# Reading a minibinder interface on a DUF2384 protein

A tyrosine, one residue from the end of the chain, marks the binding site on this DUF2384 domain-containing protein. Beside it lies a largely hydrophobic helical surface with two tryptophans.

Target: MGAADKSVAERRRTARQGGDGECASFVRLFQAGPQYRIELIREGVAAREVAELSALLAVSKESLMDALGIPRATLNRKVRENRPLPPDESERVLGVKALIGQVQTMVEQSGNAEGFDTLAWLSRWLNTSVPALGGKTPASYLDTVEGQKYIANLLDMTQSGAYA

Starting minibinder: DKEEAKRILRKMAEYAEEGDFEKFFTAEVEFVMVRSELGEEEKEEVERFYEEISEPIKEFEEKRRQ

Structure prediction before any mutation:
């Protein structure tokens, strides 16, 4: 019980040093069953989370909106009005959050999580032109759920030992 | 192309020997992507090459997963 009542100073220090704490919600989202994800999609992702996610990934809000296929004209109004994204856009935002959780999970299971910056790595990888994708970036696949599944499966094959 | 897959496998072994997980992980993802393009015969050739050079990769993965 006492861990939940840590002193303010201890919580501040933990927050500053805990990279895995920063990704914990993304890991939970990735590891959750479909019922949990469906509930989040139906509730709707708050529109402000797009800007928050772009900041975490060190990309412009506009670049993330383009990658996810979210229209610019309506986003600012929804943020001002504290409104959620519609279900289709919410699902695509959650899909990127799940990719963060996937990479963090893979790194933790490899035993190499200490010192690894999942957000920086994923941001770099998503924006790398890949010959195996015909010179496209993985980010160019994020505007559909099927594209996101394709990217997630490629990452999953790394963990499954699909070398053979 | 199978030669690119083999080049990436050598980089993975090198990074494993160096203990550089970030470079190893990046190379591993790249390997899977290149391998996914290969036909069955090319995959078999790449697998045989992997078996020739895999000792440092296997050691690296086993030690880190402890």

All structures and binding outcomes here are computed predictions, not measurements. Mutations are always in the 66-residue binder, and residues numbered above 100 belong to the target. Each variant is built on the running best, which changes only when a variant improves on it.

## The target's tail and the rim of the site

Variant 1 changes F to V at position 31 and R to K at position 35, in helix 2. Both original residues touch Y163, and R35 hydrogen-bonds to the backbone of Y163 and A164. How does binding change?

Result: Predicted binding stays about level. V31 loses Y163 and K35 only grazes the tail, so these contacts seem dispensable here.

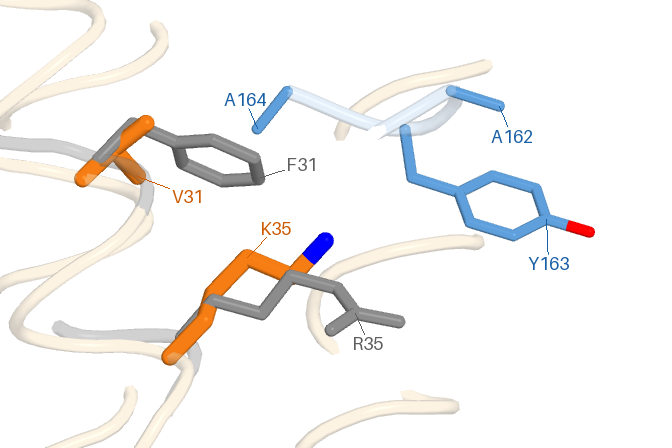
Positions 31 (F to V) and 35 (R to K) near Y163 and A164, with old side chains gray, new ones orange and target residues blue. In every panel, a dashed line is a polar contact in that particular model; some don't hold up in repeat predictions, and the text doesn't count them.

Variant 2 differs only by E to Y at position 30, where glutamate makes no lasting contact. How would its affinity compare?

Result: Modelled affinity is comparable, and the mutation is not kept. Y30 reaches W125 and V130, without evident benefit.

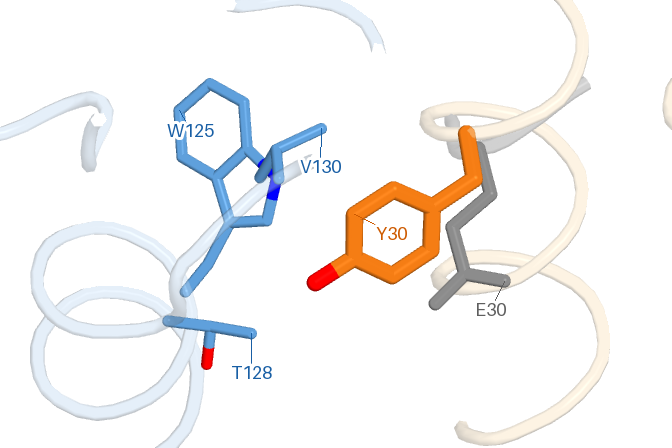
E to Y at position 30, near W125, T128 and V130.

## The aromatic patch

Variant 3 changes F to Q at position 21, E to R at position 37 and R to I at position 65. F21 lies against V107, S110, N112 and F116, E37 meets A132, and R65 brushes Q109 and S110. Is binding kept, gained or lost?

Result: It is expected to lose binding. Q21 hydrogen-bonds to S110 but leaves V107, R37 still meets A132, and I65 makes no steady contact. Losing the ring is a plausible cause, though it is not isolated.

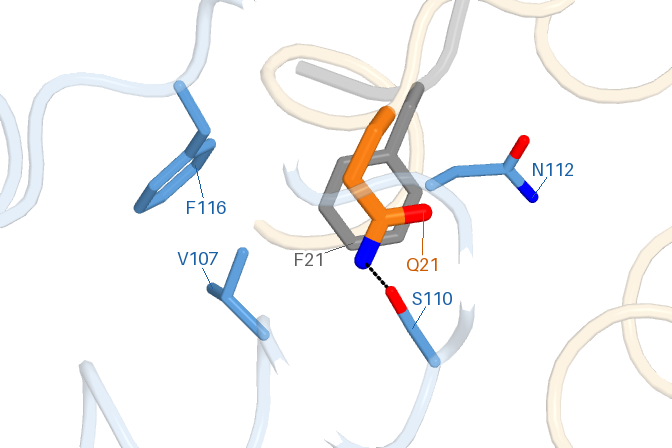
F to Q at position 21, near V107, S110, N112 and F116.

Variant 4 changes F to G at position 25, whose ring sits among V103, M106, F116 and W121. Should binding stay intact?

Result: The prediction is far worse, with no reliable bound arrangement. Glycine probably empties a hydrophobic pocket and may loosen helix 2.

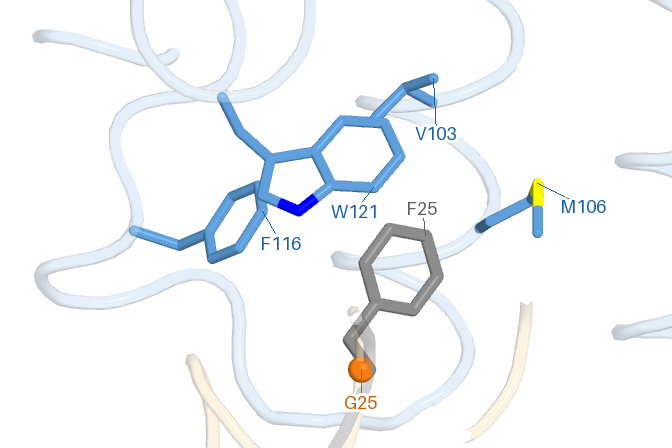
F to G at position 25, overlaid on the earlier pose with V103, M106, F116 and W121.

## Helix 2 and its flanks

Variant 5 changes E to K at position 28. The glutamate rests against T158 and Y163 and hydrogen-bonds to the latter. Does the binder stick better?

Result: Yes, predicted binding improves, and this becomes the running best. K28 keeps both neighbors and hydrogen-bonds to the T158 backbone, whose carbonyl likely suits its amine. L9 and I57 now reach Y163 as R35 leaves it, and R64 hydrogen-bonds to N112.

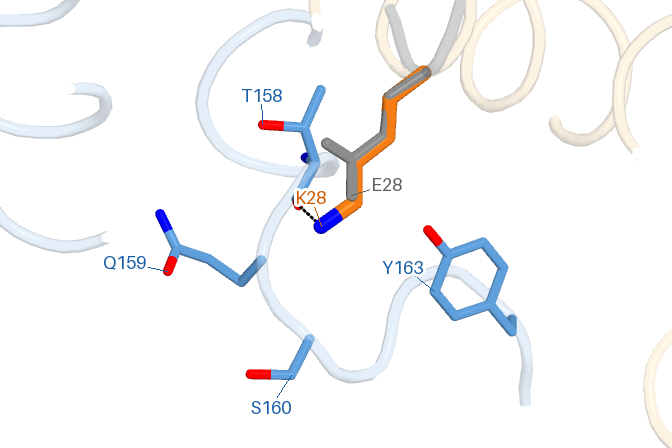
E to K at position 28, near T158 and Y163.

Variant 6 changes F to E at position 21 and R to L at position 35. F21 covers V107, N112 and F116, while R35 bonds to the A164 backbone. Is this likely to hurt?

Result: Yes, predicted binding falls sharply, and no dependable pose emerges. A charge against hydrophobic residues is probably costly, though leucine also cannot make arginine's hydrogen bond.

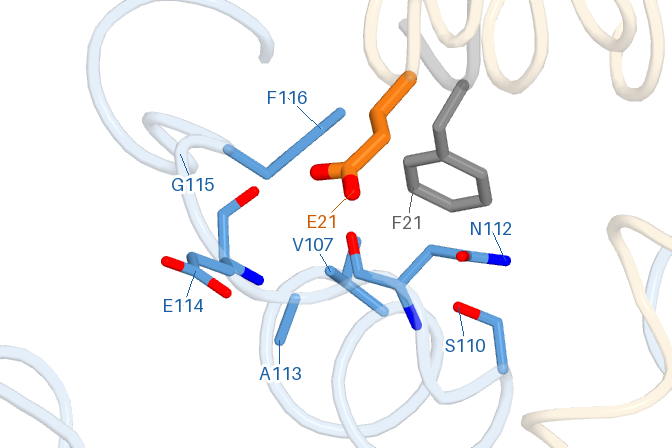
F to E at position 21, near V107, N112 and F116.

Variant 7 changes V to I at position 29, F to Y at position 60 and R to E at position 65. V29 touches W121, W125, L155 and T158, F60 has no steady partner, and R65 grazes S110. What happens to binding?

Result: Computed binding erodes. I29 keeps the same partners, Y60 and E65 have none, and E37 leaves A132. The contacts offer no clear explanation.

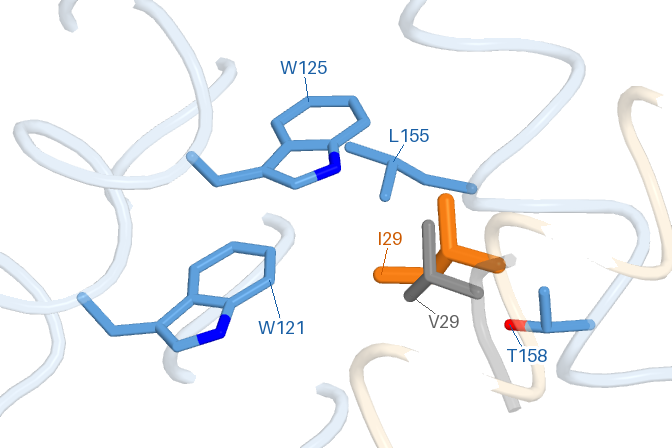
V to I at position 29, near W121, W125, L155 and T158.

Variant 8 changes T to S at position 26, K to P at position 28 and R to K at position 35. The originals hydrogen-bond to W121, the T158 backbone and the A164 backbone, respectively. How would affinity compare?

Result: Predicted affinity is much lower. S26 keeps its bond and K35 bonds to the Y163 backbone, but P28 makes no hydrogen bond, and V29 loses W121 and L155. Proline may distort helix 2.

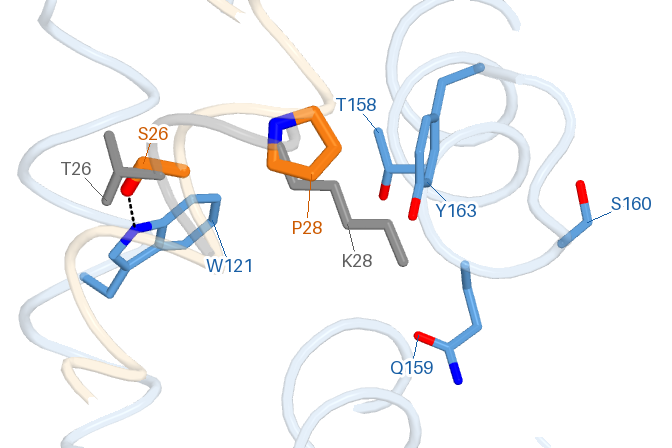
Positions 28 (K to P) and 26 (T to S), near W121, T158 and Y163.

Variant 9 changes S to F at position 36 and F to S at position 60. S36 just reaches M157, and F60 has no steady target contact. Does it keep, gain or lose binding?

Result: A loss is predicted. F36 settles against M157 and Y50 gains A164, but L9 and E47 lose their tail contacts. Either the added bulk or the removal of F60 from helix 3 could be responsible.

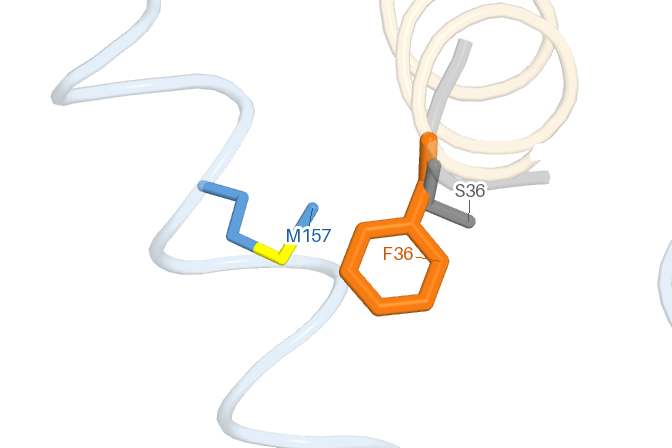
S to F at position 36, beside M157.

## Around the tail tyrosine

Variant 10 changes M to R at position 12, K to E at position 28 and V to L at position 32. M12 and K28 touch Y163, K28 bonds to T158, and V32 meets M157 and T158. Should binding change?

Result: Yes, for the worse in the model. The binder shifts: R12 loses Y163, E28 bonds to S110, and L32 meets L155 and M157. Undoing the helpful lysine probably contributes.

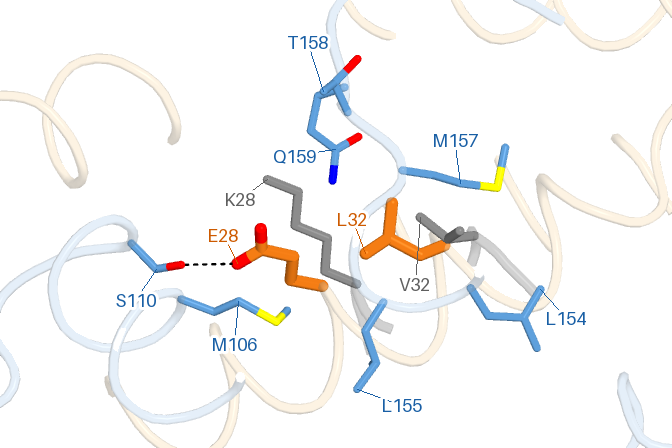
Positions 32 (V to L) and 28 (K to E), with S110, L155, M157 and T158.

Variant 11 changes L to R at position 9 and Y to W at position 50. These residues contact Y163 from helices 1 and 3. Does the binder hold more tightly?

Result: No, predicted binding is far worse. R9 bonds to the Y163 backbone, but W50 and F31 lose contact with that residue. The packing around the tyrosine appears disrupted.

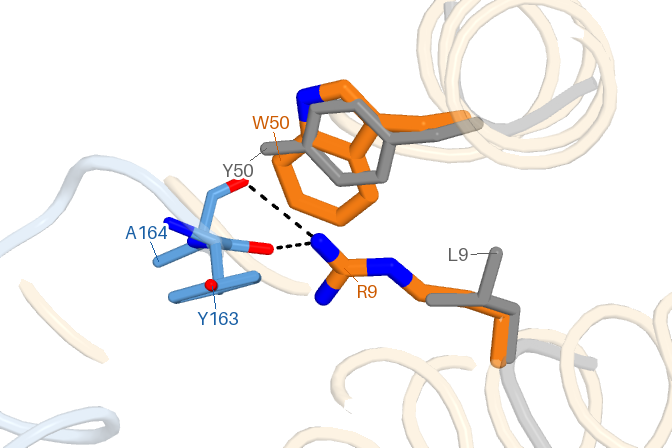
Positions 9 (L to R) and 50 (Y to W), near Y163 and A164.

## From end to end of helix 2

Variant 12 changes S to H at position 36, where serine skims M157. Is the interaction likely to suffer?

Result: No, it is predicted to stay about the same. H36 rests on M157, M33 gains W125 and R35 gains A162, but the running best stands.

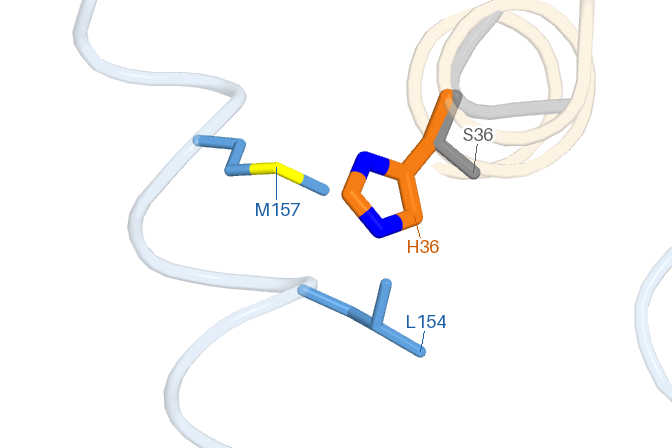
S to H at position 36, near L154 and M157.

Variant 13 changes E to Q at position 22 and F to I at position 24. E22 touches F116 and forms a salt bridge with R124, while F24 grazes Y163. How does binding respond?

Result: Modelled binding weakens. Q22 keeps F116 but loses the salt bridge, I24 has no steady contact, and K28 loses its T158 bond. The missing charge may matter, though neither mutation is tested alone.

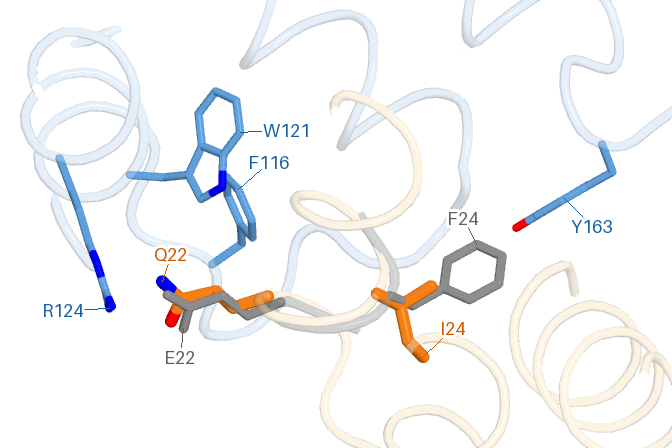
Positions 22 (E to Q) and 24 (F to I), with F116, R124 and Y163.

Variant 14 changes S to H at position 36 and E to K at position 37. S36 brushes M157, and E37 touches A132. How would its affinity compare?

Result: Predicted affinity is higher, and both mutations join the running best. H36 meets L154 and M157, K37 keeps A132, V32 gains A162, and M33 gains W125. Since histidine alone is neutral, lysine seems to matter, by itself or together with H36.

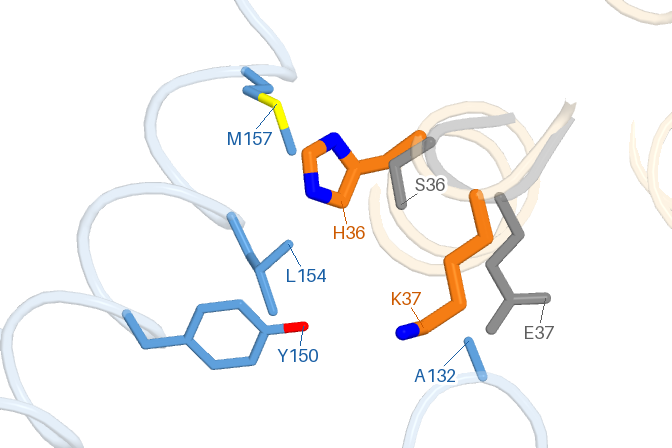
Positions 36 (S to H) and 37 (E to K), near A132, L154 and M157.

Variant 15 changes F to W at position 31, V to L at position 32 and M to Y at position 33. F31 touches Y163; V32 meets M157, T158 and A162; M33 sits among W125, V130, L133 and L154. Is binding kept, gained or lost?

Result: A large loss is expected, and the binder cannot be placed reliably. Three larger side chains in a row probably overcrowd the interface.

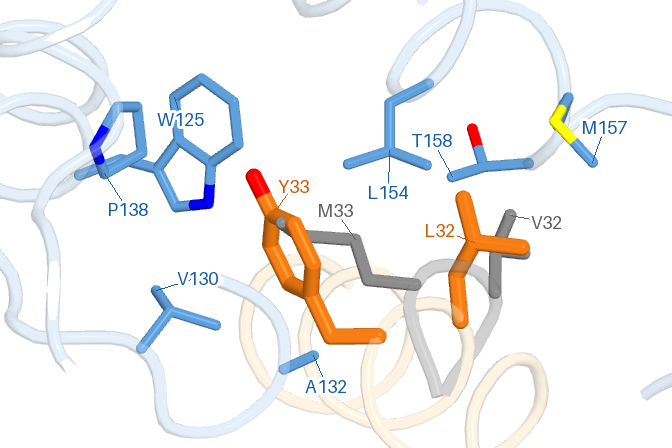
Positions 33 (M to Y) and 32 (V to L), near W125, V130, L154 and M157.

Variant 16 changes E to Q at position 4, F to Y at position 21 and K to R at position 28. E4 has no steady partner, F21 covers the patch around V107, and K28 touches T158 and Y163. Should binding remain intact?

Result: It is predicted to worsen. Y21 adds a hydrogen bond to S110, and Q4 grazes P131. R28 keeps the T158 backbone bond but, like L9 and M12, loses Y163. That rearrangement may be the cost, even though R35 and E47 now reach the tyrosine.

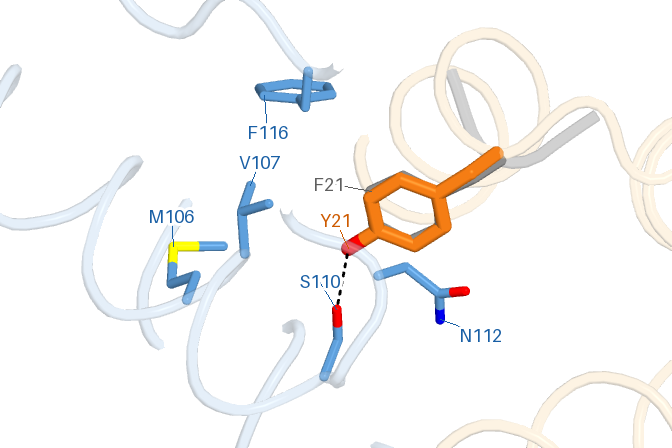
F to Y at position 21, near V107, S110, N112 and F116.

Variant 17 changes D to M at position 1, I to L at position 8 and E to Y at position 30. None of the originals steadily touches the target. Does the binder stick better?

Result: Yes, computed binding improves, and all three are kept. Y30 lies on W125 and V130, H36 gains Y150, and M1 and L8 make no lasting contact. Y30 alone is neutral in variant 2, so any benefit from it seems to depend on the other mutations.

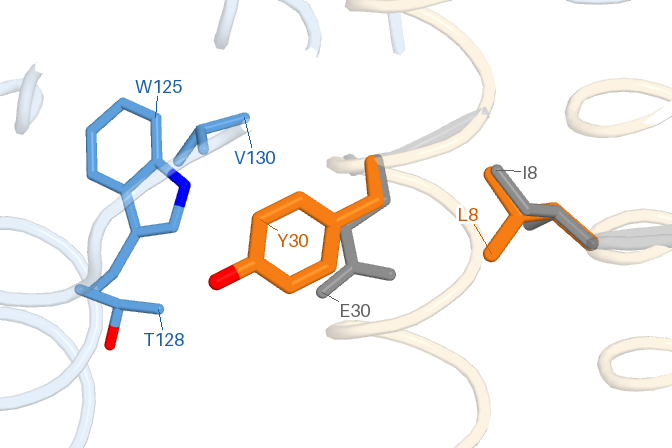
Positions 30 (E to Y) and 8 (I to L), with W125, T128 and V130.

## The whole interface

Variant 17 is the overall best, carrying M1, L8, K28, Y30, H36 and K37. Its interface is confidently modelled, and its predicted binding is far better than the starting design's.

Final minibinder: MKEEAKRLLRKMAEYAEEGDFEKFFTAKVYFVMVRHKLGEEEKEEVERFYEEISEPIKEFEEKRRQ

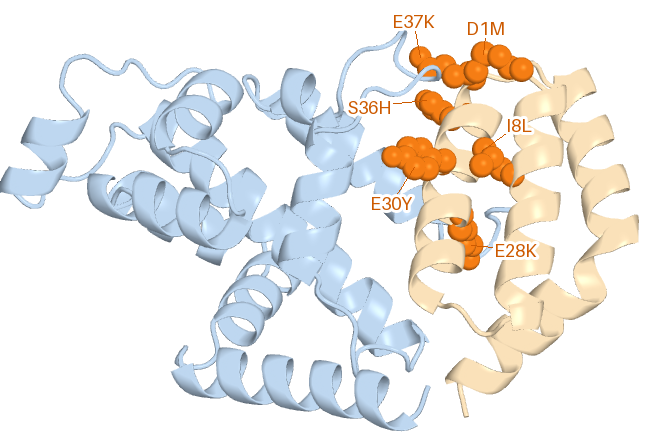
The final complex, with the target pale blue, the binder pale orange and mutated side chains as orange spheres.

The predictions favor a closely fitted hydrophobic face on helix 2: phenylalanines at 21 and 25 near F116, compact valines at 29 and 32, and a flexible methionine at 33. Around it, they favor glutamate at 22 facing R124 and lysine at 28 reaching the T158 backbone, with L9, M12 and Y50 packed around Y163. Y30, H36 and K37 are favored in combination with other mutations.

The predictions argue against glycine at 25. On the less direct evidence of combined mutations, they also disfavor proline within helix 2, polar replacements at 21, arginine at 9 or 12, and added bulk across positions 31 to 33.